Mutating a nanobody against a bacterial ATP-dependent DNA ligase

The starting design was a 112-residue nanobody (VHH) against a bacterial ATP-dependent DNA ligase, possibly just one domain of it. All the structures and binding outcomes here came from computer prediction, and none was measured.

Target sequence: MKNLEEYNKKRDFEQTAEPEGKIKSSKGKLKFVVQRHAASRLHYDFRLEMDGVLKSWAVPKGPSLNPADKRLGMMVEDHPFDYRTFEGSIPEGNYGAGEVEIWDEGTYEPLNKVSGRTDDQTMQQELKSGSVKIIMHGKKLKGEFALVKIKNAEDGNPWLLIKHKDEFAADHYDAEENTDPDSKVSEYLRAKKKVVAAAGKKRR

Starting nanobody: EVQLVESGGGLVQAGGSLRLSCVASGITLGNNLLAWYRQPPGNERDWVATIFDDQIIYADSVKGRFTVSRDNAKNTLYLQMNSLEPEDTATYYCWDDSNKIWGQGTLVTVSS

Computed backbone of the complex, before any changes:
């Protein structure tokens, strides 16, 4: 129950279309989603179903298929399972105001299965250890990835999201280059740029 | 010998701006994982922002009001704070995670 306290605290559900926080698990393979979020700054939310919630990291440059890339991910509050399907606007004045879209989605599983444990139990243990190793089955993200916590960090939640070398690896990857240029978030960002440019002209 | 020294704190009215500096000596900041933290009076130290290479992320409480930058020629990490609120009142610390060192802190007081 405490997993979603912070999520619920930050939101006014009369003012946002975001789902209320409820613990819920899939019955099958563990789900993941990556949401592209144009808030005050553009970022990608990398979310893994685990323990009846979505464990979540904010990844400013987005995931990469290049094993040489170390993508900073700051772990944030847990999100409800139903948040994995959320797309749309969060009105100004609310936490995370801006535009959200699904960038990738699918299932995932532990890289290293443990006899006598469910995949969910295995992932919870790996999260606690600070080293999460998974196989992604997404439309964009496929194959082996790791999330590695930066040890000895004071009160921050910095992790690194790293692609492992396999048949799905690339030698160059930019998440923004793998985004629909006509998506809702892309349109939102272009409209925001026009407003800033017009305001600059008016001040002249 | 090896240290981080913050400066630029002070008293400012709500809605105002300050720029904090964190100058390193005895080490090179480079592409280290660096962070800003703050400690409000009587409270625990809170994370504000992290920079790693060219990747930056901020705490939600600073909502695009704060900007982190780095000047490698001056071996200095900056925190530009705009639209300051009384809740931003704290001692601000820089942190170098690669070398596991804190700065001494600089006090920011935002009056209403």
């Amino acid at each position: 129950m405490k997993n979603l306290e912070e999520y619920n605290k930050k939101r006014d559900f009369e003012q946002t279309a975001e789902p209320e926080g409820k613990i819920k698990s899939s019955k099958g393979k563990l789900k993941f989603v990556v949401q592209r979020h144009a808030a005050s700054r553009l970022h990608y939310d990398f979310r893994l179903e685990m323990d009846g919630v979505l464990k979540s990291w904010a990844v400013p440059k987005g995931p990469s298929l290049n094993p040489a890339d170390k993508r900073l991910g700051m772990m944030v509050e847990d999100h409800p399972f139903d948040y994995r399907t959320f797309e749309g606007s969060i009105p100004e004045g609310n936490y995370g105001a801006g535009e959200v879209e699904i960038w990738d989605e699918g299932t995932y599983e532990p890289l290293n299965k443990v006899s006598g444990r469910t995949d969910d139990q295995t992932m919870q243990q790996e999260l606690k250890s600070g080293s999460v190793k998974i196989i992604m089955h997404g439309k964009k993200l496929k194959g082996e990835f790791a999330l590695v916590k930066i040890k000895n960090a004071e009160d921050g939640n910095p992790w690194l999201l790293i692609k492992h070398k396999d048949e799905f690896a690339a030698d160059h990857y930019d998440a923004e280059e793998n985004t629909d240029p006509d998506s809702k978030v892309s349109e939102y960002l272009r409209a925001k740029k026009k407003v800033v440019a017009a305001a600059g002209k008016k001040r002249r | 010998e090896v240290q981080l020294v913050e400066s630029g704190g002070g008293l400012v009215q709500a809605g105002g701006s300050l720029r904090l500096s964190c100058v390193a000596s005895g080490i090179t900041l480079g592409n280290n994982l660096l962070a800003w933290y703050r400690q409000p009076p009587g409270n625990e130290r809170d994370w504000v922002a992290t920079i790693f290479d060219d990747q930056i992320i901020y705490a939600d409480s600073v909502k695009g009001r704060f900007t982190v930058s780095r000047d490698n020629a001056k071996n200095t990490l900056y925190l530009q704070m705009n639209s300051l609120e009384p809740e931003d009142t704290a001692t601000y610390y820089c942190w170098d995670d690669s070398n596991k060192i804190w700065g001494q802190g600089t006090l920011v007081t935002v009056s209403s």

Numbering is sequential along each chain rather than by an antibody scheme, and mutations are always in the nanobody. In the starting model, CDR2 lay across target strand residues L72, M74 and L160 and reached loop residues P60 and K61. CDR1 touched target I150, while CDR3 and nearby framework met the target loop from K151 to D155. Other framework residues contacted target R41 and Y95. Each step was made on the best design so far, the current lead, and compared with it.

1. F52->Q, Q55->Y and I57->M, all in CDR2, were disfavored by the calculation. F52 had packed against target L72 and L160, Q55 had hydrogen-bonded to the backbone of target K70 and L72, and I57 had rested on target P60, L72 and M74. The variant could not be placed reliably, and no single mutation could be blamed.

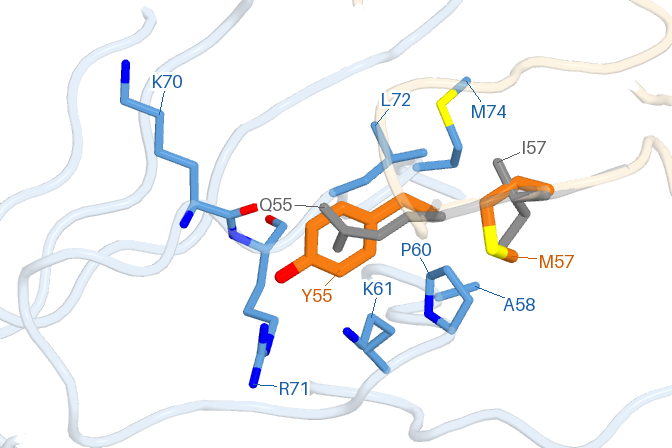
Q55->Y and I57->M overlaid on the lead's pose near target P60, K61, L72 and M74, with old side chains gray, new ones orange and target residues blue. Throughout, dashed lines are the polar contacts of just the one model drawn; the text follows the consensus of the predictions, so the two can differ.

2. With T50->P in CDR2, computed binding went up sharply. Threonine had only grazed target L72 and M74, whereas proline packed against M74. Replacing a hydroxyl with a rigid nonpolar ring plausibly suited this greasy patch. In the framework, R45 gained a salt bridge to target E154, while Y37 lost its packing on E154 and D60 its salt bridge to target K10. This became the current lead.

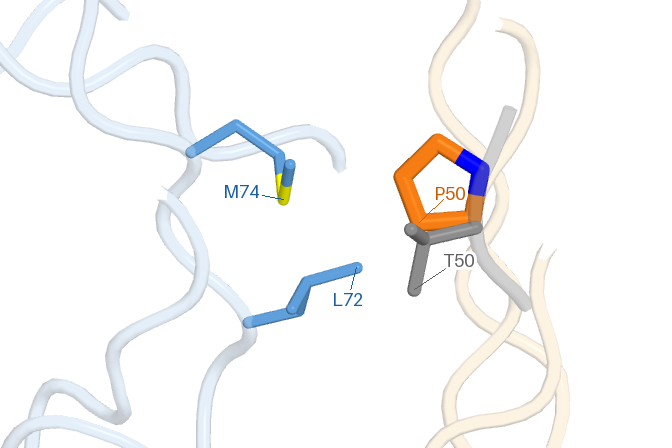
T50->P beside target L72 and M74.

3. K100->E in CDR3 was computed to be strongly unfavorable. The lysine had donated a hydrogen bond to the backbone of target K151, and the variant had no dependable pose. Glutamate cannot donate that bond, and it was probably repelled by target E154 and D155 in the same loop.

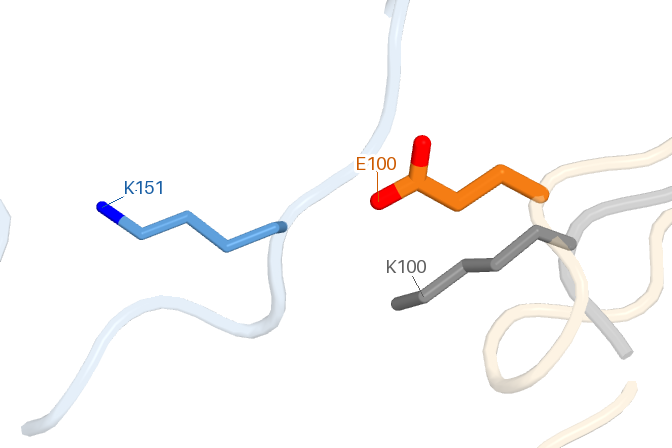
K100->E overlaid on the lead's pose near target K151.

4. Computed binding fell steeply with L33->R in CDR1 plus P50->L and F52->L in CDR2. L33 had packed against target I150 and P158, P50 against M74, and F52 against K70, L72 and L160. No trustworthy complex emerged. A charge on a nonpolar patch may have been costly, but these mutations were not separated.

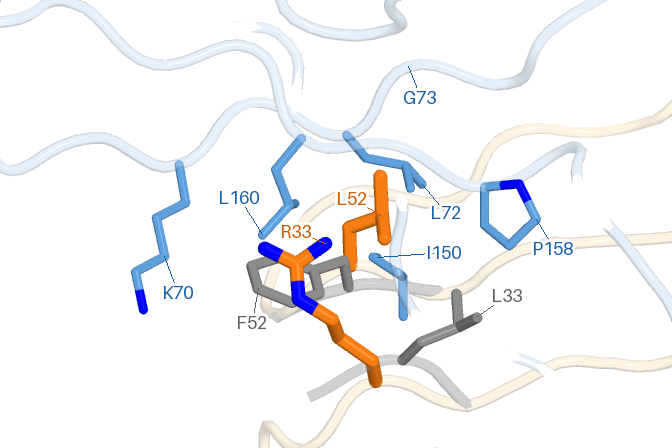
F52->L and L33->R overlaid on the lead's pose near target L72, I150, P158 and L160.

5. The calculation favored I56->T with I57->L, both in CDR2. Position 56 only brushed target P60 before and after. L57 kept isoleucine's contacts with target A58, P60 and M74 and added H43, though framework D60 lost its hydrogen bond to target Y95. Leucine's shape may have fitted better, or threonine may have suited a position with little to pack against. Both were carried forward.

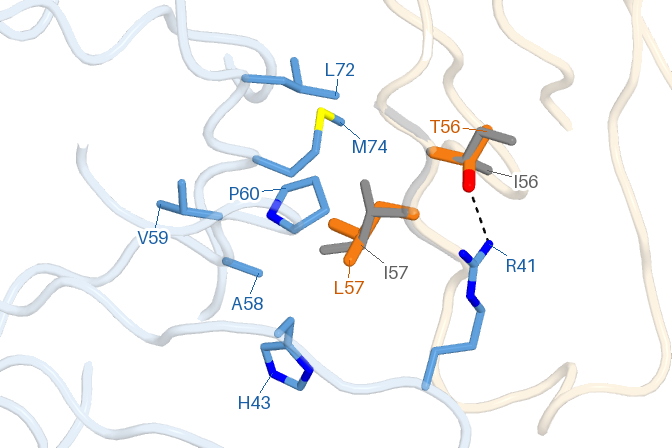
I57->L and I56->T near target H43, A58, P60 and M74.

6. L33->F in CDR1 with F52->S in CDR2 was heavily disfavored by the calculation. L33 had sat on target P158 and F52 on target K70, L72 and L160, and the variant's placement was uncertain. Serine could hardly cover the same surface as a phenyl ring, although extra bulk at 33 may also have mattered.

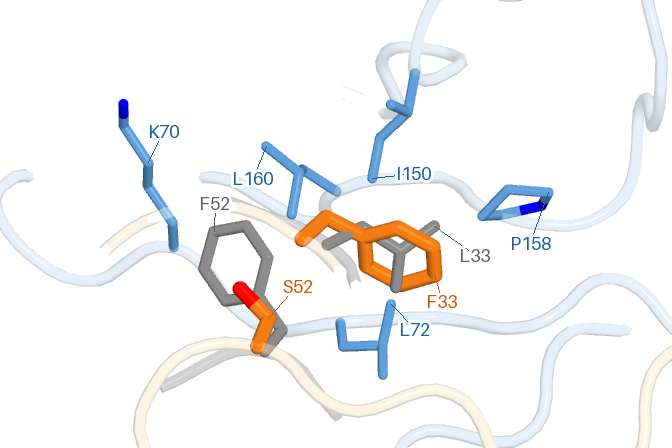
L33->F and F52->S overlaid on the lead's pose near target L72, P158 and L160.

7. T56->S in CDR2 sent computed binding down. Both residues made only glancing contact with target P60, so the contacts did not explain the loss. Threonine's branching may have helped hold the local backbone in shape.

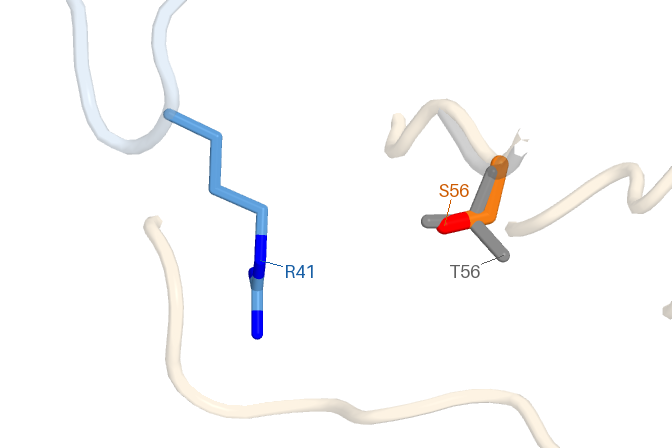
T56->S near target R41.

8. For Q55->Y in CDR2, this time alone, the computed drop in binding was large. Glutamine had packed against target K61, R71 and L72 while hydrogen-bonding to the backbone of K70 and L72. Tyrosine gave no reliable pose, probably because its bulky ring could not reproduce the slim amide's fit and bonds.

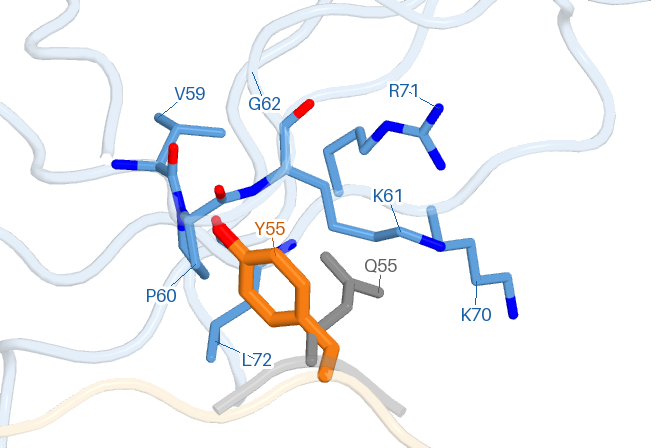
Q55->Y overlaid on the lead's pose near target K61, K70, R71 and L72.

9. Y58->N in CDR2 was computed to be favorable. Tyrosine had packed against target R41, which asparagine scarcely reached, and framework D60 regained its hydrogen bond to target Y95. The smaller side chain perhaps let the neighboring framework settle better. The current lead now included N58.

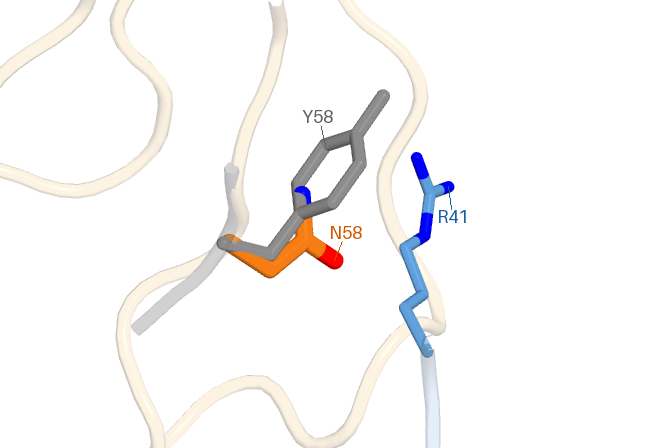
Y58->N beside target R41.

10. Combining F52->I and L57->E in CDR2 with K100->R in CDR3 lowered computed binding greatly. The lead had used F52 on the target patch around L72, L57 on target P60 and M74, and K100 on the target K151 backbone. No convincing pose remained. A carboxylate against proline and methionine was a plausible but untested culprit.

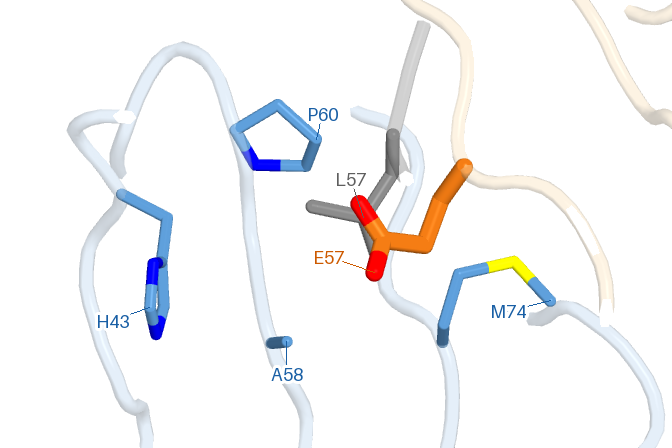
L57->E near target H43, A58, P60 and M74.

11. L57->A in CDR2 with D97->Y in CDR3 was computed to be unfavorable. Alanine hardly reached target P60 and M74, where leucine had packed. Y97 extended aspartate's contact with target I150 to A153 and P158, and nanobody W95 moved from target N152 to E154. Meanwhile R45 lost its salt bridge to E154, and F52 its packing on target L72. The losses apparently outweighed the ring's new contacts.

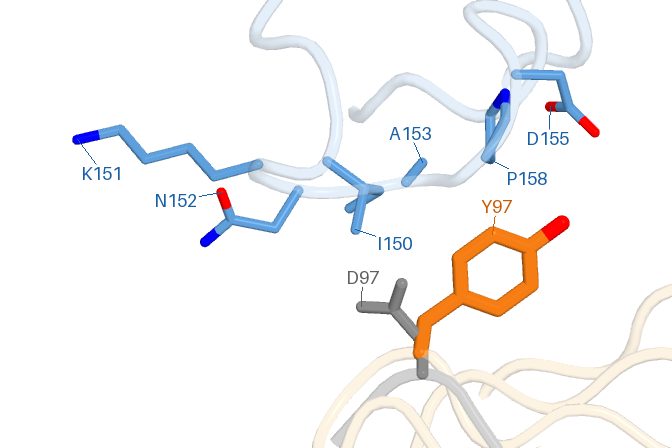
D97->Y near target I150, A153 and P158.

12. The calculation strongly disfavored P50->T, L57->V and N58->Y, all in CDR2. P50 had packed on target L72 and M74 and L57 on P60 and M74, while N58 had skimmed target R41. The variant could not be positioned with confidence. Two of the mutations reversed earlier gains, which likely contributed, so valine's own effect stayed unknown.

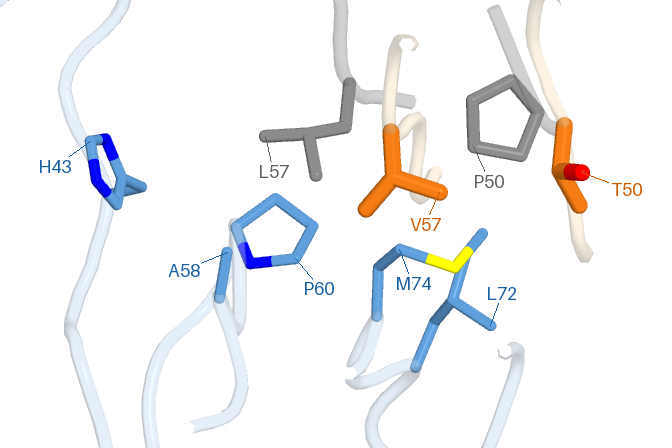
L57->V and P50->T near target P60, L72 and M74.

13. N32->S in CDR1 with F52->L in CDR2 left computed binding about level. Position 32 lost a faint contact with target I150. L52 still packed on target L72 but no longer on K70 or L160, and framework D60 sat near the like-charged target E77. In this pairing at least, an aromatic ring at 52 seemed dispensable. The current lead was retained.

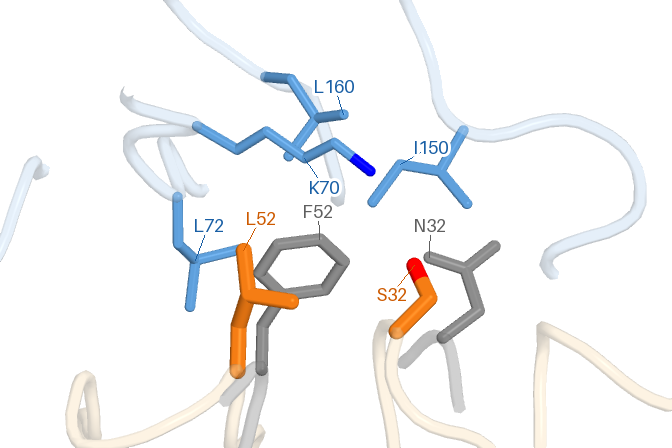
F52->L and N32->S near target K70, L72, I150 and L160.

14. With L33->F in CDR1 and F52->L and Q55->M in CDR2, computed binding went far down. L33 had contacted target I150 and P158, F52 the patch around target L72, and Q55 the target backbone. The model found no secure pose. Since L52 had just been tolerated, suspicion fell on the bulkier F33 or on methionine's inability to make glutamine's hydrogen bonds.

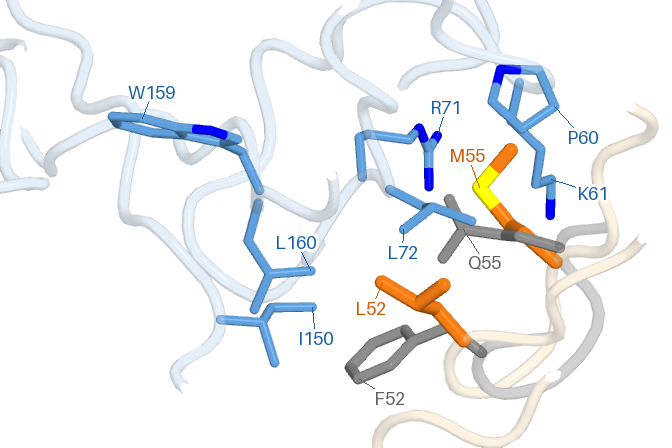
Q55->M and F52->L overlaid on the lead's pose near target K61, R71, L72 and L160.

15. L34->N in CDR1 with W95->F and D97->S in CDR3 raised computed binding. Position 34 had no consistent target contact either way. Position 95 moved its packing from target N152 to A153, and position 97 traded packing on target I150 for a backbone hydrogen bond to N152. K100 lost its bond to the target K151 backbone. Smaller side chains and one less negative charge may have suited this acidic loop, though no mutation was isolated. All three entered the current lead.

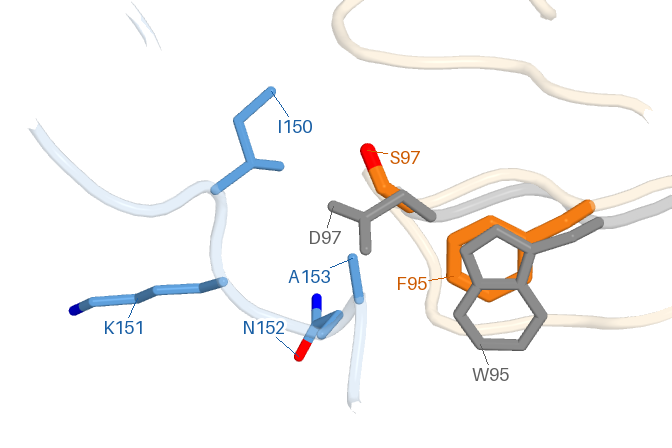
D97->S and W95->F near target I150, N152 and A153.

16. P50->Q and D54->N in CDR2 with F95->Y in CDR3 were computed to be highly unfavorable. P50 had packed on target L72 and M74, D54 had formed a salt bridge with target K61, and F95 had rested on target A153. The variant's pose was unreliable. Added polarity at the packing positions or the lost charge pair could each have been responsible.

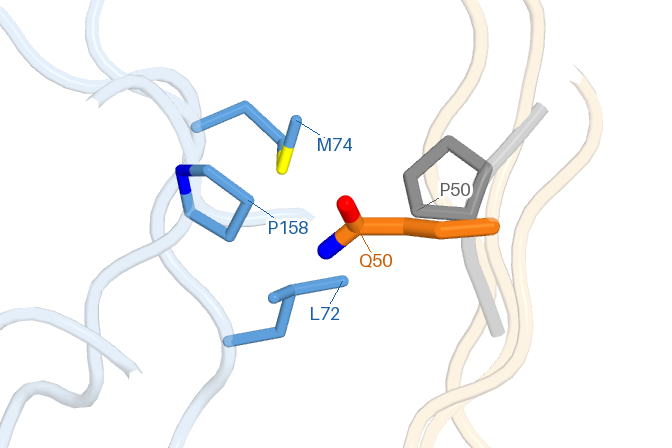
P50->Q overlaid on the lead's pose near target L72, M74 and P158.

17. L33->H in CDR1, T56->Q in CDR2 and S97->F in CDR3 were disfavored by the calculation by a wide margin. The nanobody shifted, and F97 took over target I150 and P158 from position 33, giving up serine's backbone bond to N152. Neither H33 nor Q56 kept a stable contact, and F95 left target A153. The new ring may have displaced the binder, but it was not tested alone.

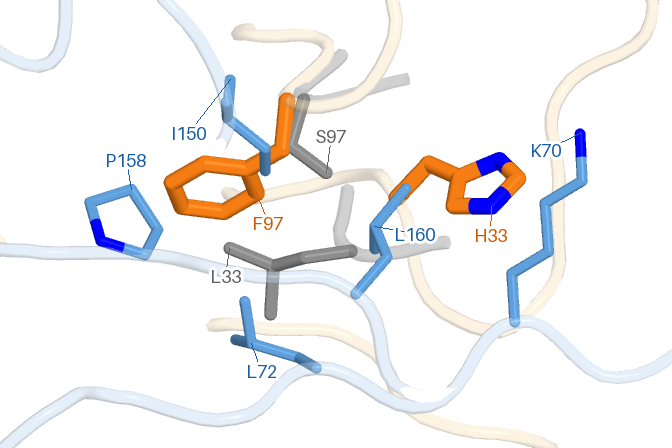
S97->F and L33->H near target I150 and P158, with the old binder laid onto the new pose.

The best design overall came from step 15 and carried L34->N, T50->P, I56->T, I57->L, Y58->N, W95->F and D97->S. Its computed binding was far above the start's, and its interface was predicted with confidence.

Final nanobody: EVQLVESGGGLVQAGGSLRLSCVASGITLGNNLNAWYRQPPGNERDWVAPIFDDQTLNADSVKGRFTVSRDNAKNTLYLQMNSLEPEDTATYYCFDSSNKIWGQGTLVTVSS

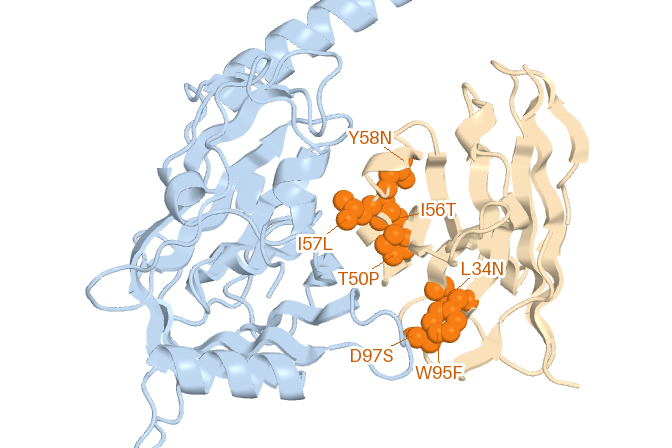
The whole final complex, with the target pale blue, the nanobody pale orange and side chains that differ from the start as orange spheres.

For this target, the predictions favored nonpolar CDR2 side chains over target P60, L72 and M74: proline at 50, leucine at 57, and phenylalanine or possibly leucine at 52. Beside them, they favored Q55 bonding to the target backbone, threonine over serine at 56, and asparagine over tyrosine at 58. L33 on target I150 and P158, and D54 paired with target K61, were retained, although neither was changed alone. Framework W47 added packing on target M74, and F66 and T67 hydrogen-bonded to target R41.

At the acidic target loop, the predictions favored F95 and a small S97, introduced together with N34, alongside K100, which finished in a salt bridge with target E154. The clearest things to avoid were a negative charge at 100 and tyrosine at 55. With less certainty, the predictions also argued against polar replacements at 50 and 52, a charged or tiny residue at 57, and aromatic bulk at 33 or 97.